The target is a bacterial YgiT-type zinc finger domain protein.

Target sequence: MKCMKCGADAVKGFTTDVTDLGNCLIIVRNVPCYKCEECAEVIYTGDTIRKLEAIIEQAKKALSDIAVVDYGKYAA

Starting nanobody, numbered sequentially along the chain: EVQLVESGGGLVQAGGSLRLFCAASGFTDNALPMAWLRQAPGKRREWVADISYGGRANYADSVKDRFTISRDNAKNTVSLQMNSLKPEDTAIYFCARQDFYYPNSPPDDESLYAYWGQGTQVTVSS

Predicted complex (target, then binder):
């Protein structure tokens, strides 16, 4: 795929997503992404964001200060 | 075909309120962030607010505490509640959507938005 910021090719990979909600820090490991070969920008597809948002929403219900979850082990 | 259609613009006196709506249709995926941007006469377009699929919102400093963005994923709509309007808020307001999500990019980067509506005029008189 093409990076919209610089126009270079972006290749499949994985990243760690960190979301700080203020009262809770949610770390999601092994999130599928594309990484731009030139600017190293990380790119999520809509399918990834939909699942990532569901993971974050479920994790914040635990009322913990920090949560670390694996994207691939989440049962949607 | 994909389409974004804005509505709710108009003329309002300073201190007044107005609510804008954006209807999205034809998209195969509704999980991407949506945003409102505006362009005042003779000025560059500026980002106003954005909202994620999960409802997390960000605002430009100039509209913080006065504007509220919300989205209804079931209806594929996004709205912008604008309170305490000022003459400086006079602009054409555009609804926009990203093709992909860039978690490390600031939301005010216009190059991230692949789809745009035609815009709706908001005029705030003093």
């Amino acid at each position: 795929m093409k990076c919209m910021k610089c126009g270079a090719d972006a290749v499949k990979g994985f990243t760690t997503d960190v979301t700080d909600l203020g009262n809770c820090l949610i770390i999601v490991r092994n999130v599928p992404c594309y990484k731009c070969e030139e600017c190293a920008e990380v790119i999520y597809t809509g399918d990834t964001i939909r699942k990532l948002e569901a993971i974050i929403e479920q994790a914040k219900k635990a009322l913990s200060d920090i949560a670390v979850v694996d994207y691939g082990k989440y049962a949607a | 075909e994909v389409q974004l259609v804005e509505s709710g613009g108009g003329l309002v006196q300073a201190g007044g309120s107005l609510r804008l709506f954006c209807a999205a249709s034809g998209f195969t995926d509704n999980a991407l962030p949506m945003a409102w941007l505006r362009q005042a006469p003779g000025k560059r377009r500026e980002w106003v607010a954005d909202i994620s699929y999960g409802g997390r919102a960000n605002y430009a400093d100039s509209v913080k505490d006065r504007f509220t963005i919300s989205r209804d994923n079931a209806k594929n709509t996004v709205s912008l509640q604008m309170n305490s309007l000022k003459p400086e808020d006079t602009a054409i307001y555009f609804c926009a959507r990203q093709d992909f999500y860039y978690p490390n990019s600031p939301p005010d980067d216009e190059s991230l938005y692949a789809y745009w509506g035609q815009g709706t005029q908001v005029t705030v008189s003093s």

Every structure and binding effect described here is predicted by computation, and none has been measured at the bench.

Is changing the binder's asparagine 30 to aspartate and proline 107 to serine deleterious to binding? No, the pair is predicted to be neutral. In CDR1, Asn30 only grazes the target's Arg50, whereas Asp30 forms a salt bridge with it. Position 107, in CDR3, has no lasting contact either way. An exposed salt bridge may barely repay the cost of displacing water, and the starting design stays.

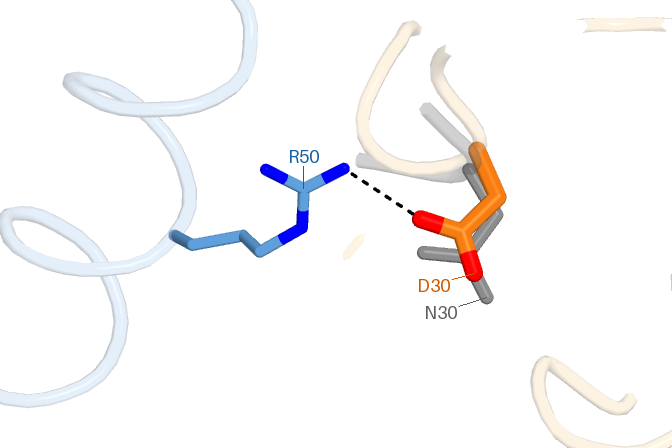
Asparagine 30 to aspartate beside the target's Arg50, with the old side chain gray, the new one orange and target residues blue. Only one of the repeated predictions is pictured each time, with dashes for its possible hydrogen bonds; the description keeps to bonds found in a majority of the models.

Would a candidate with aspartate 29 to glutamine and arginine 56 to histidine bind more weakly than the starting design, or more strongly? Probably neither; the predictions are roughly equal. Gln29 still rests against the target's Gly46, shedding both a repulsion from Asp47 and a salt bridge with Arg50. In CDR2, His56 loses arginine's salt bridge to the target's Glu53. These changes may cancel or may each be small, and neither edit is kept.

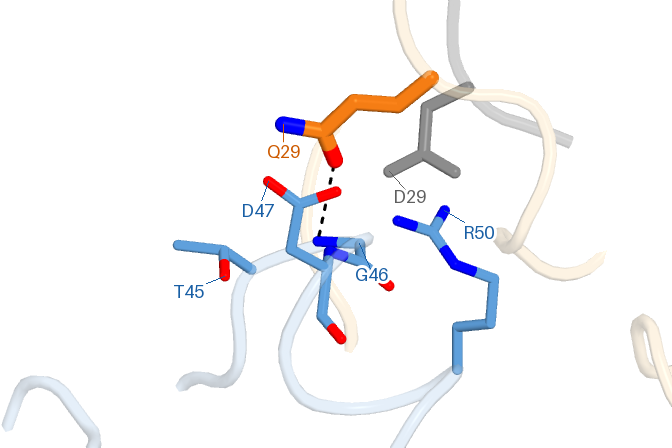
Aspartate 29 to glutamine, with the target's Thr45, Gly46, Asp47 and Arg50.

Would you expect aspartate 99 to isoleucine and tyrosine 101 to isoleucine to help this binder engage the target? No, they are predicted to hinder it severely. Within CDR3, Asp99 only brushes the target's Met4, but Tyr101 pairs its backbone with that of the target's Tyr44 and lies against Tyr44 and Ile49. The candidate cannot be placed reliably, so its contacts are unknown. Losing the ring is the likelier cause, though neither edit is tested alone.

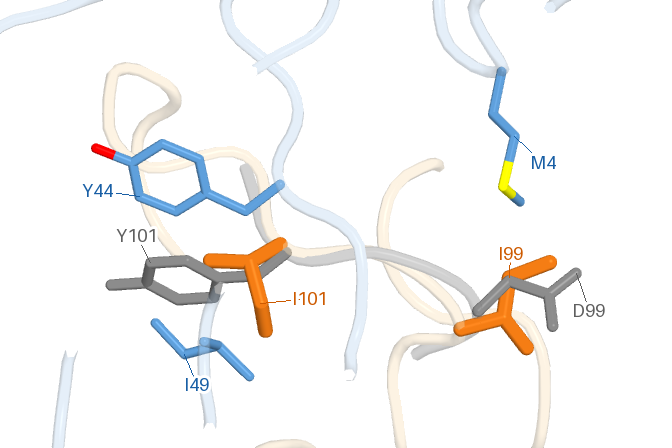
Tyrosine 101 to isoleucine and aspartate 99 to isoleucine, with the target's Met4, Tyr44 and Ile49.

Does binding suffer when aspartate 29 to glutamine is paired with arginine 56 to tyrosine? No, the computed effect is neutral, and the starting design stands. This time Gln29 hydrogen bonds to the target's Asp47 and Arg50 while staying against Gly46. Tyr56 gives up the salt bridge to the target's Glu53 and merely skims Glu57 and Lys60. A gain in one loop may offset a loss in the other.

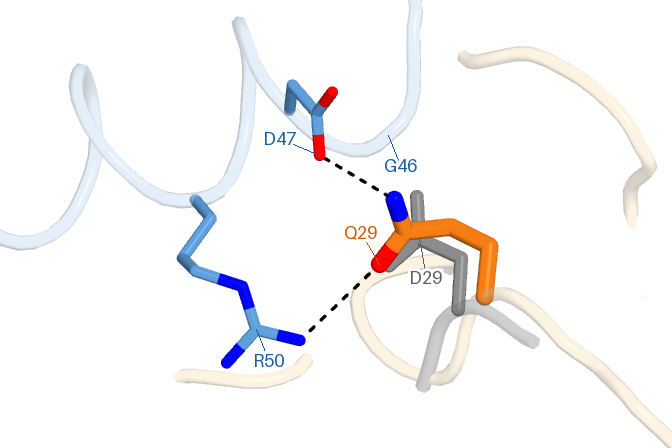
Aspartate 29 to glutamine, with the target's Gly46, Asp47 and Arg50.

Would alanine 31 to serine with glycine 54 to alanine make binding weaker or stronger? Stronger, according to the prediction. Ser31 in CDR1 keeps alanine's contacts with the target's Gly46 and Arg50 and adds a hydrogen bond to Arg50. Ala54 in CDR2 retains the backbone hydrogen bond to the target's Glu53 and now also nestles against that residue. Either small addition could improve the fit to this helix, and alanine may also steady the loop. Both edits are carried forward.

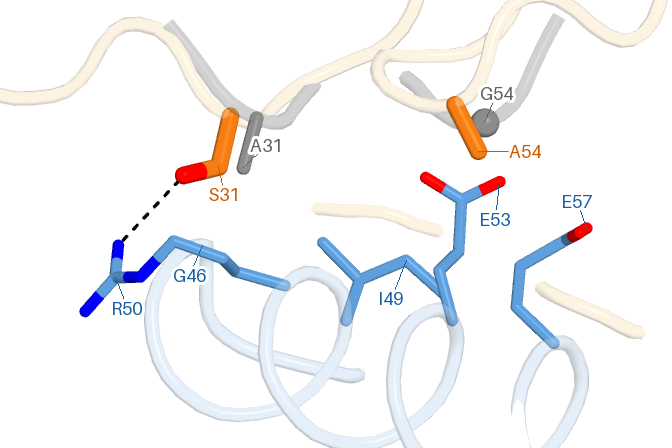
Alanine 31 to serine and glycine 54 to alanine, with the target's Gly46, Ile49, Arg50, Glu53 and Glu57.

Should serine 31 to alanine, alanine 54 to glycine and phenylalanine 100 to tyrosine help engagement? No, they are expected to hinder it. Ala31 loses the hydrogen bond to the target's Arg50, and Gly54 hardly reaches Glu53, although the binder's Tyr53 now leans on Arg50. In CDR3, Tyr100 covers the target's Met1, Ile43 and Thr45 just as phenylalanine does. Undoing the previous gain could explain the decline without any harm from the new hydroxyl.

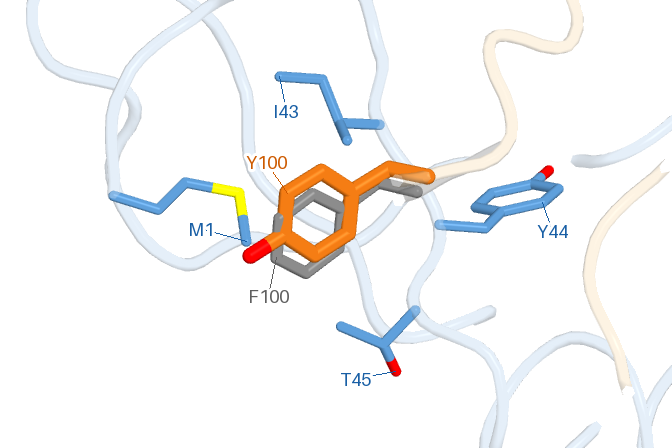
Phenylalanine 100 to tyrosine, with the target's Met1, Ile43, Tyr44 and Thr45.

Is it deleterious to change tyrosine 53 to glutamine and tyrosine 102 to glutamine? Yes, predicted binding falls sharply, and no dependable complex emerges. In the best design so far, Tyr53 hydrogen bonds through its backbone to the target's Glu53. Tyr102 bonds to the backbone of the target's Met4 and spreads across Lys5, Glu41 and Ile43. Glutamine can form hydrogen bonds but lacks a broad aromatic face, which plausibly matters most at position 102.

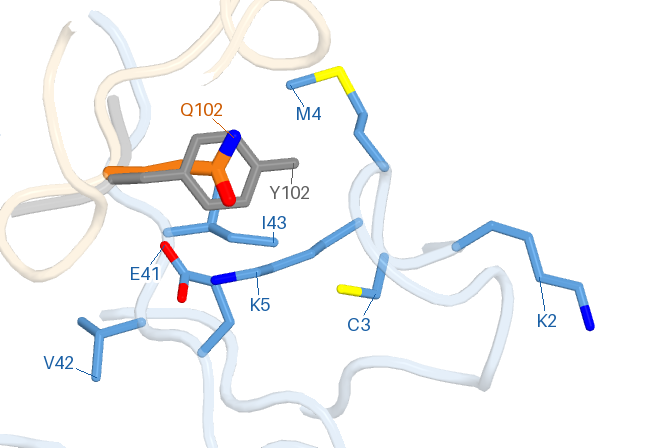
Tyrosine 102 to glutamine, with the target's Met4, Lys5, Glu41, Ile43 and their neighbours.

Would asparagine 104 to histidine, serine 105 to glycine and leucine 112 to serine, all in CDR3, weaken binding or strengthen it? Weaken it, the prediction says. His104 settles against the target's Val42, but Gly105 loses serine's hydrogen bonds to Lys5 and Glu41, and position 112 shifts from the target's Lys5 to Met4. Elsewhere, the binder's Asp109 loses its salt bridge to Lys5, and its Ala54 and Tyr102 lose their hydrogen bonds. A more flexible loop may be unsettling the wider interface.

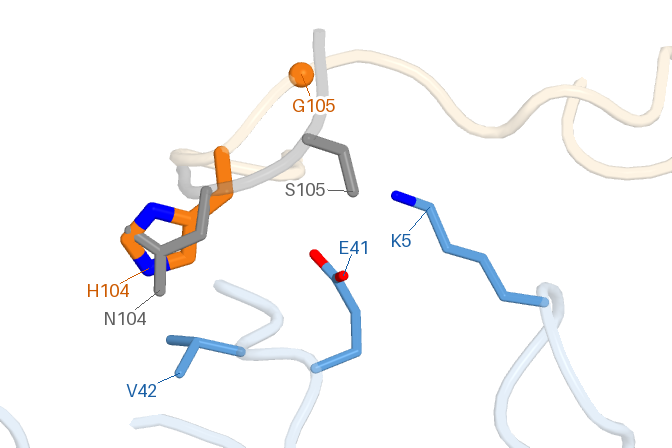
Asparagine 104 to histidine and serine 105 to glycine, with the target's Lys5, Glu41 and Val42.

Would you expect alanine 54 to lysine and serine 105 to histidine to help? No, modelled engagement gets worse. Lys54 touches the target's Glu53, but no salt bridge forms and the backbone hydrogen bond disappears. His105 lies against the target's Lys5 and Glu41 and hydrogen bonds to the latter, while the binder's Asp109 and Leu112 both lose hold of Lys5. The histidine ring may make its contacts at its neighbours' expense.

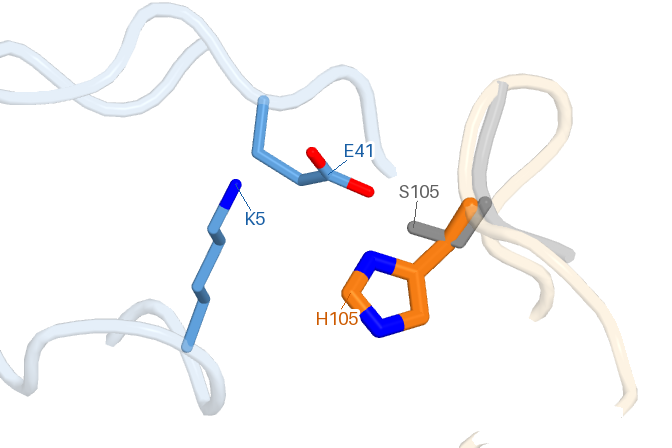
Serine 105 to histidine, with the target's Lys5 and Glu41.

Do leucine 32 to tyrosine and tyrosine 102 to valine harm binding? Yes, the predicted harm is large, leaving no trustworthy placement. Leu32 in CDR1 sits against the target's Gly46, where a bulky ring may not fit. Valine at 102 has no hydroxyl for the backbone of the target's Met4 and is probably too short to span Lys5, Glu41 and Ile43. Either edit could be responsible.

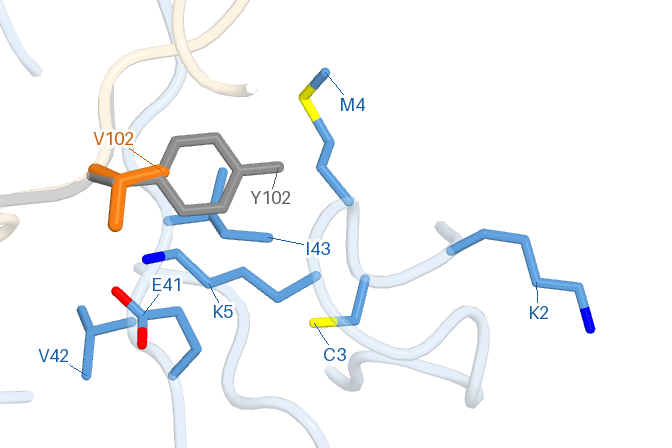
Tyrosine 102 to valine, with the target's Met4, Lys5, Glu41, Ile43 and their neighbours.

Would a candidate with tyrosine 101 to serine and tyrosine 102 to isoleucine bind more weakly than the best design so far, or more strongly? Far more weakly, by computation, and its position on the target is uncertain. Serine offers little surface to the target's Tyr44 and Ile49, while branched isoleucine is a poor mimic of the flat ring beside Ile43. Hydrophobicity at 102 apparently cannot make up for removing both rings.

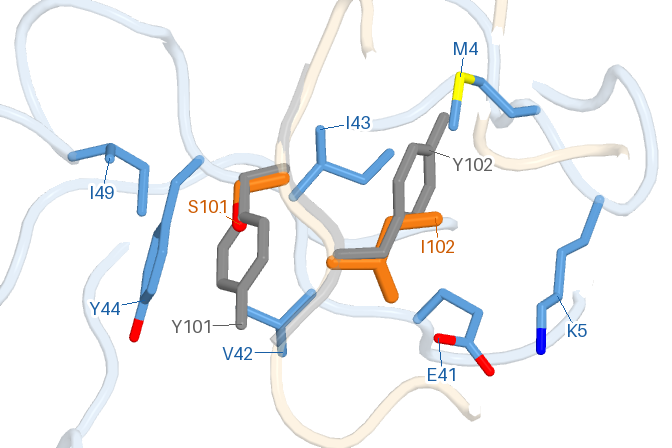
Tyrosine 101 to serine and tyrosine 102 to isoleucine, with target residues including Met4, Ile43, Tyr44 and Ile49.

Should phenylalanine 100 to isoleucine, tyrosine 101 to proline and proline 103 to serine help the binder engage? No, a major loss is predicted, with no reliable arrangement to inspect. Before the edits, Phe100 covers the target's Met1, Ile43 and Thr45, and Pro103 fits against Val42 and Tyr44. Proline at 101 lacks both the aromatic ring and a backbone amide hydrogen, so it may disrupt pairing with the target's Tyr44 while the flanking edits reduce packing.

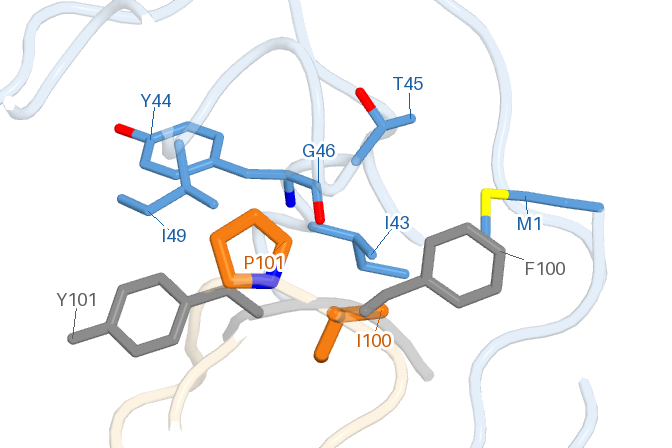
Tyrosine 101 to proline and phenylalanine 100 to isoleucine, laid onto the earlier design's pose near the target's Met1, Ile43, Tyr44 and Ile49.

Is the combination of alanine 57 to threonine, serine 105 to isoleucine and leucine 112 to isoleucine deleterious? No, it is predicted to be advantageous, and all three edits are kept. Ile105 replaces hydrogen bonds to the target's Lys5 and Glu41 with packing, presumably against the carbon stretches of these charged side chains. Ile112 meets the target's Met4 instead of Lys5, and position 57 in CDR2 has no stable contact before or after. Better nonpolar fit seems to outweigh the loss of Tyr102's hydrogen bond to Met4.

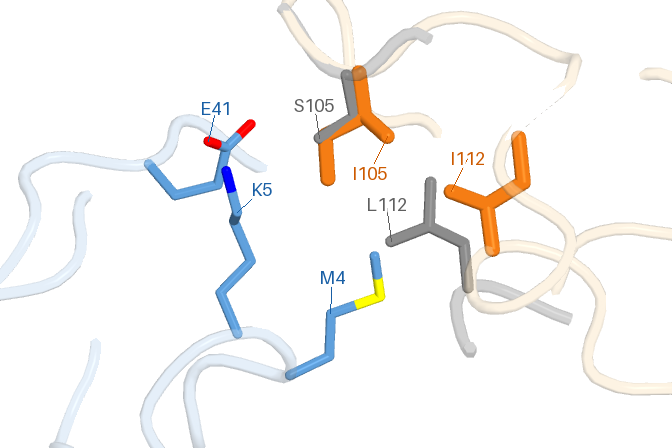
Serine 105 to isoleucine and leucine 112 to isoleucine, with the target's Met4, Lys5 and Glu41.

Would proline 33 to threonine, alanine 54 to glycine and isoleucine 105 to serine loosen binding or tighten it? They are expected to loosen it greatly. Ser105 regains hydrogen bonds to the target's Lys5 and Glu41 in place of packing, and Gly54 nearly loses touch with Glu53. The binder's Tyr102 trades Met4 for Glu41, and its Asp29 approaches the like-charged Asp47, though Ser31 gains a bond to the backbone of the target's Gly46. Neither residue at 33 makes steady contact, but proline may help shape CDR1.

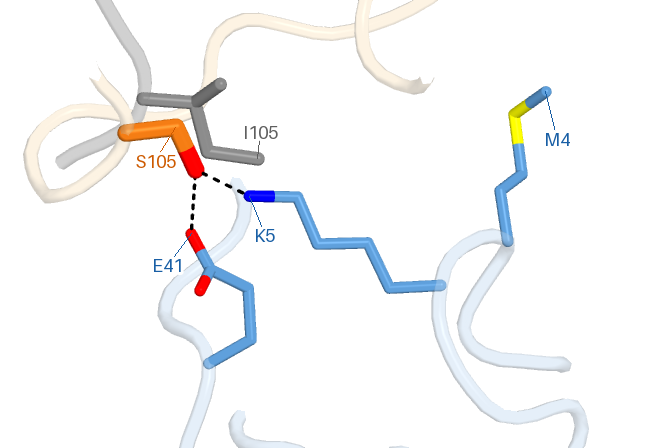
Isoleucine 105 to serine, with the target's Met4, Lys5 and Glu41.

Would you expect help from alanine 54 to glycine, phenylalanine 100 to tyrosine and proline 103 to valine? No, computed engagement declines. Gly54 keeps its backbone bond to the target's Glu53 but loses the packing, and Tyr100 has the same partners as phenylalanine. Val103 stays against the target's Val42 and Tyr44 and adds backbone hydrogen bonds to Glu41 and Val42, while the binder's Tyr102 and Asn104 also pick up Glu41. These gains do not explain the result; losing the stiffness of alanine and proline might.

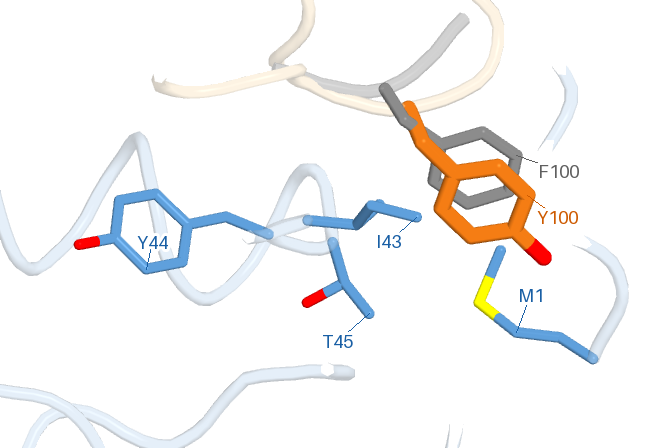
Phenylalanine 100 to tyrosine beside the target's Met1, Ile43, Tyr44 and Thr45.

Are serine 31 to alanine, proline 33 to serine and alanine 54 to glycine detrimental together? Yes, the predicted penalty is large. Ala31 touches the target's Gly46 and Arg50 just like Ser31, which by now has no hydrogen bond there. Gly54 loses its packing against the target's Glu53. Position 33 remains without a steady partner, yet the binder's Leu32 leaves Gly46 and its Asp29 nears the target's Asp47. That suggests a shift in CDR1, although the proline's share cannot be isolated.

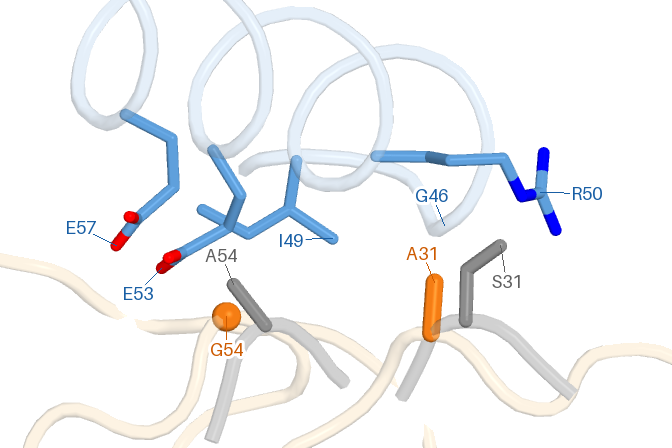
Serine 31 to alanine and alanine 54 to glycine, with the target's Gly46, Ile49, Arg50, Glu53 and Glu57.

Would arginine 56 to histidine with isoleucine 105 to lysine give weaker or stronger binding? Weaker, as modelled. In the best design so far, Arg56 forms salt bridges with the target's Glu53 and Glu57, whereas His56 just brushes Glu53. Lys105 lies against the target's Glu41 but brings positive charge close to Lys5, and the binder's Phe100 slips off Thr45. Since His56 is tolerated in an earlier candidate, suspicion leans toward the lysine, though that earlier setting differs.

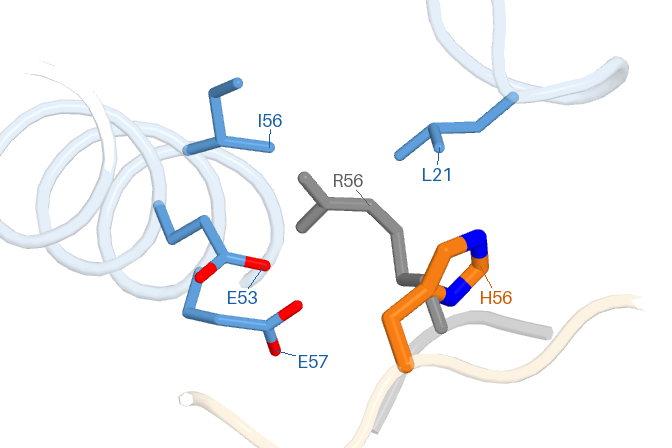
Arginine 56 to histidine, with the target's Leu21, Glu53, Ile56 and Glu57.

Would you expect aspartate 29 to asparagine and glutamine 98 to serine to help engagement? Yes, they are predicted to help, and both are kept. Asp29 makes only glancing contact with the target's Gly46 and Asp47, while Asn29 rests on Gly46 and hydrogen bonds to Asp47. The binder's Tyr53 gains a hydrogen bond to the target's Arg50, though Phe100 leaves Thr45. A neutral amide plausibly suits the nearby acid better, but glutamine at 29 gives no net gain in its earlier pairings. Its greater length or its companion edits may be why, or position 98 in CDR3, without steady contact before or after, may contribute indirectly here.

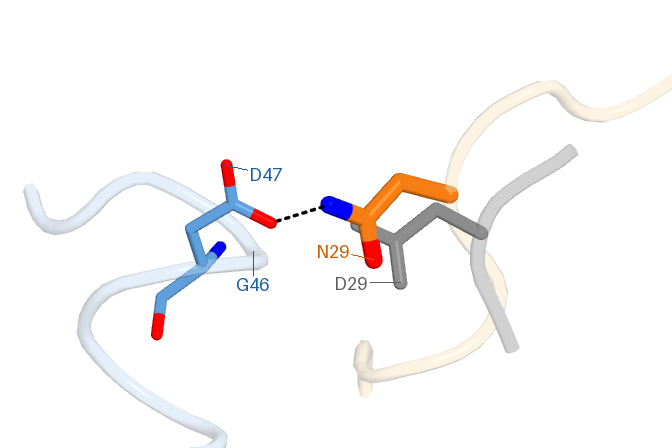
Aspartate 29 to asparagine, with the target's Gly46 and Asp47.

This candidate is the best design overall, with a confidently modelled interface and far better predicted binding than the start. It carries Asn29, Ser31, Ala54, Thr57, Ser98, Ile105 and Ile112.

Final sequence: EVQLVESGGGLVQAGGSLRLFCAASGFTNNSLPMAWLRQAPGKRREWVADISYAGRTNYADSVKDRFTISRDNAKNTVSLQMNSLKPEDTAIYFCARSDFYYPNIPPDDESIYAYWGQGTQVTVSS

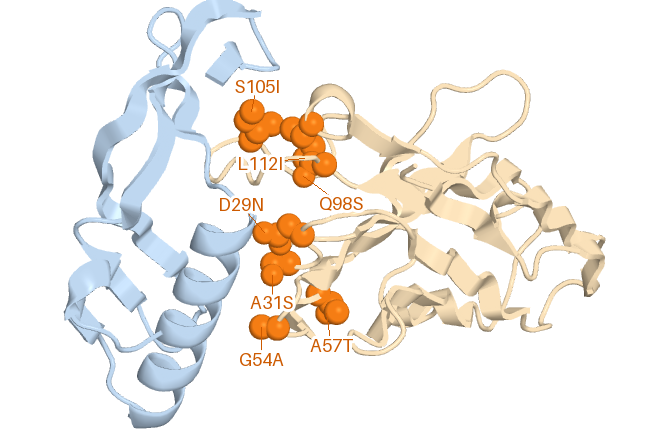
The whole final complex, with the target pale blue, the binder pale orange and side chains that differ from the start as orange spheres.

What, then, does this target want from a binder? The predictions favor an aromatic CDR3 core: Phe100 against the target's Met1 and Ile43, Tyr101 pairing backbones with Tyr44 and reaching Ile49, and Tyr102 against Met4 and Ile43, followed by Pro103 on Val42 and Tyr44. Every candidate that replaces Tyr101 or Tyr102 fares far worse, though none does so as a lone edit. Beside this core, they favor branched nonpolar side chains at 105 and 112, facing the target's Lys5, Glu41 and Met4, with the binder's Asp109 free to form its salt bridge to Lys5.

Along the target's helix, the predictions favor compact, neutral binder residues: asparagine at 29 beside Asp47, serine at 31 against Gly46 and Arg50, and alanine at 54 against Glu53, with the binder's Leu32, Pro33 and Tyr53 retained. They disfavor combinations that put glycine or lysine at 54, or glycine, histidine or lysine at 105, or that replace the proline at 33 or 103. Extra salt bridges and hydrogen bonds do not reliably improve predicted binding, which appears to depend more on close packing, well-held loops and keeping like charges apart.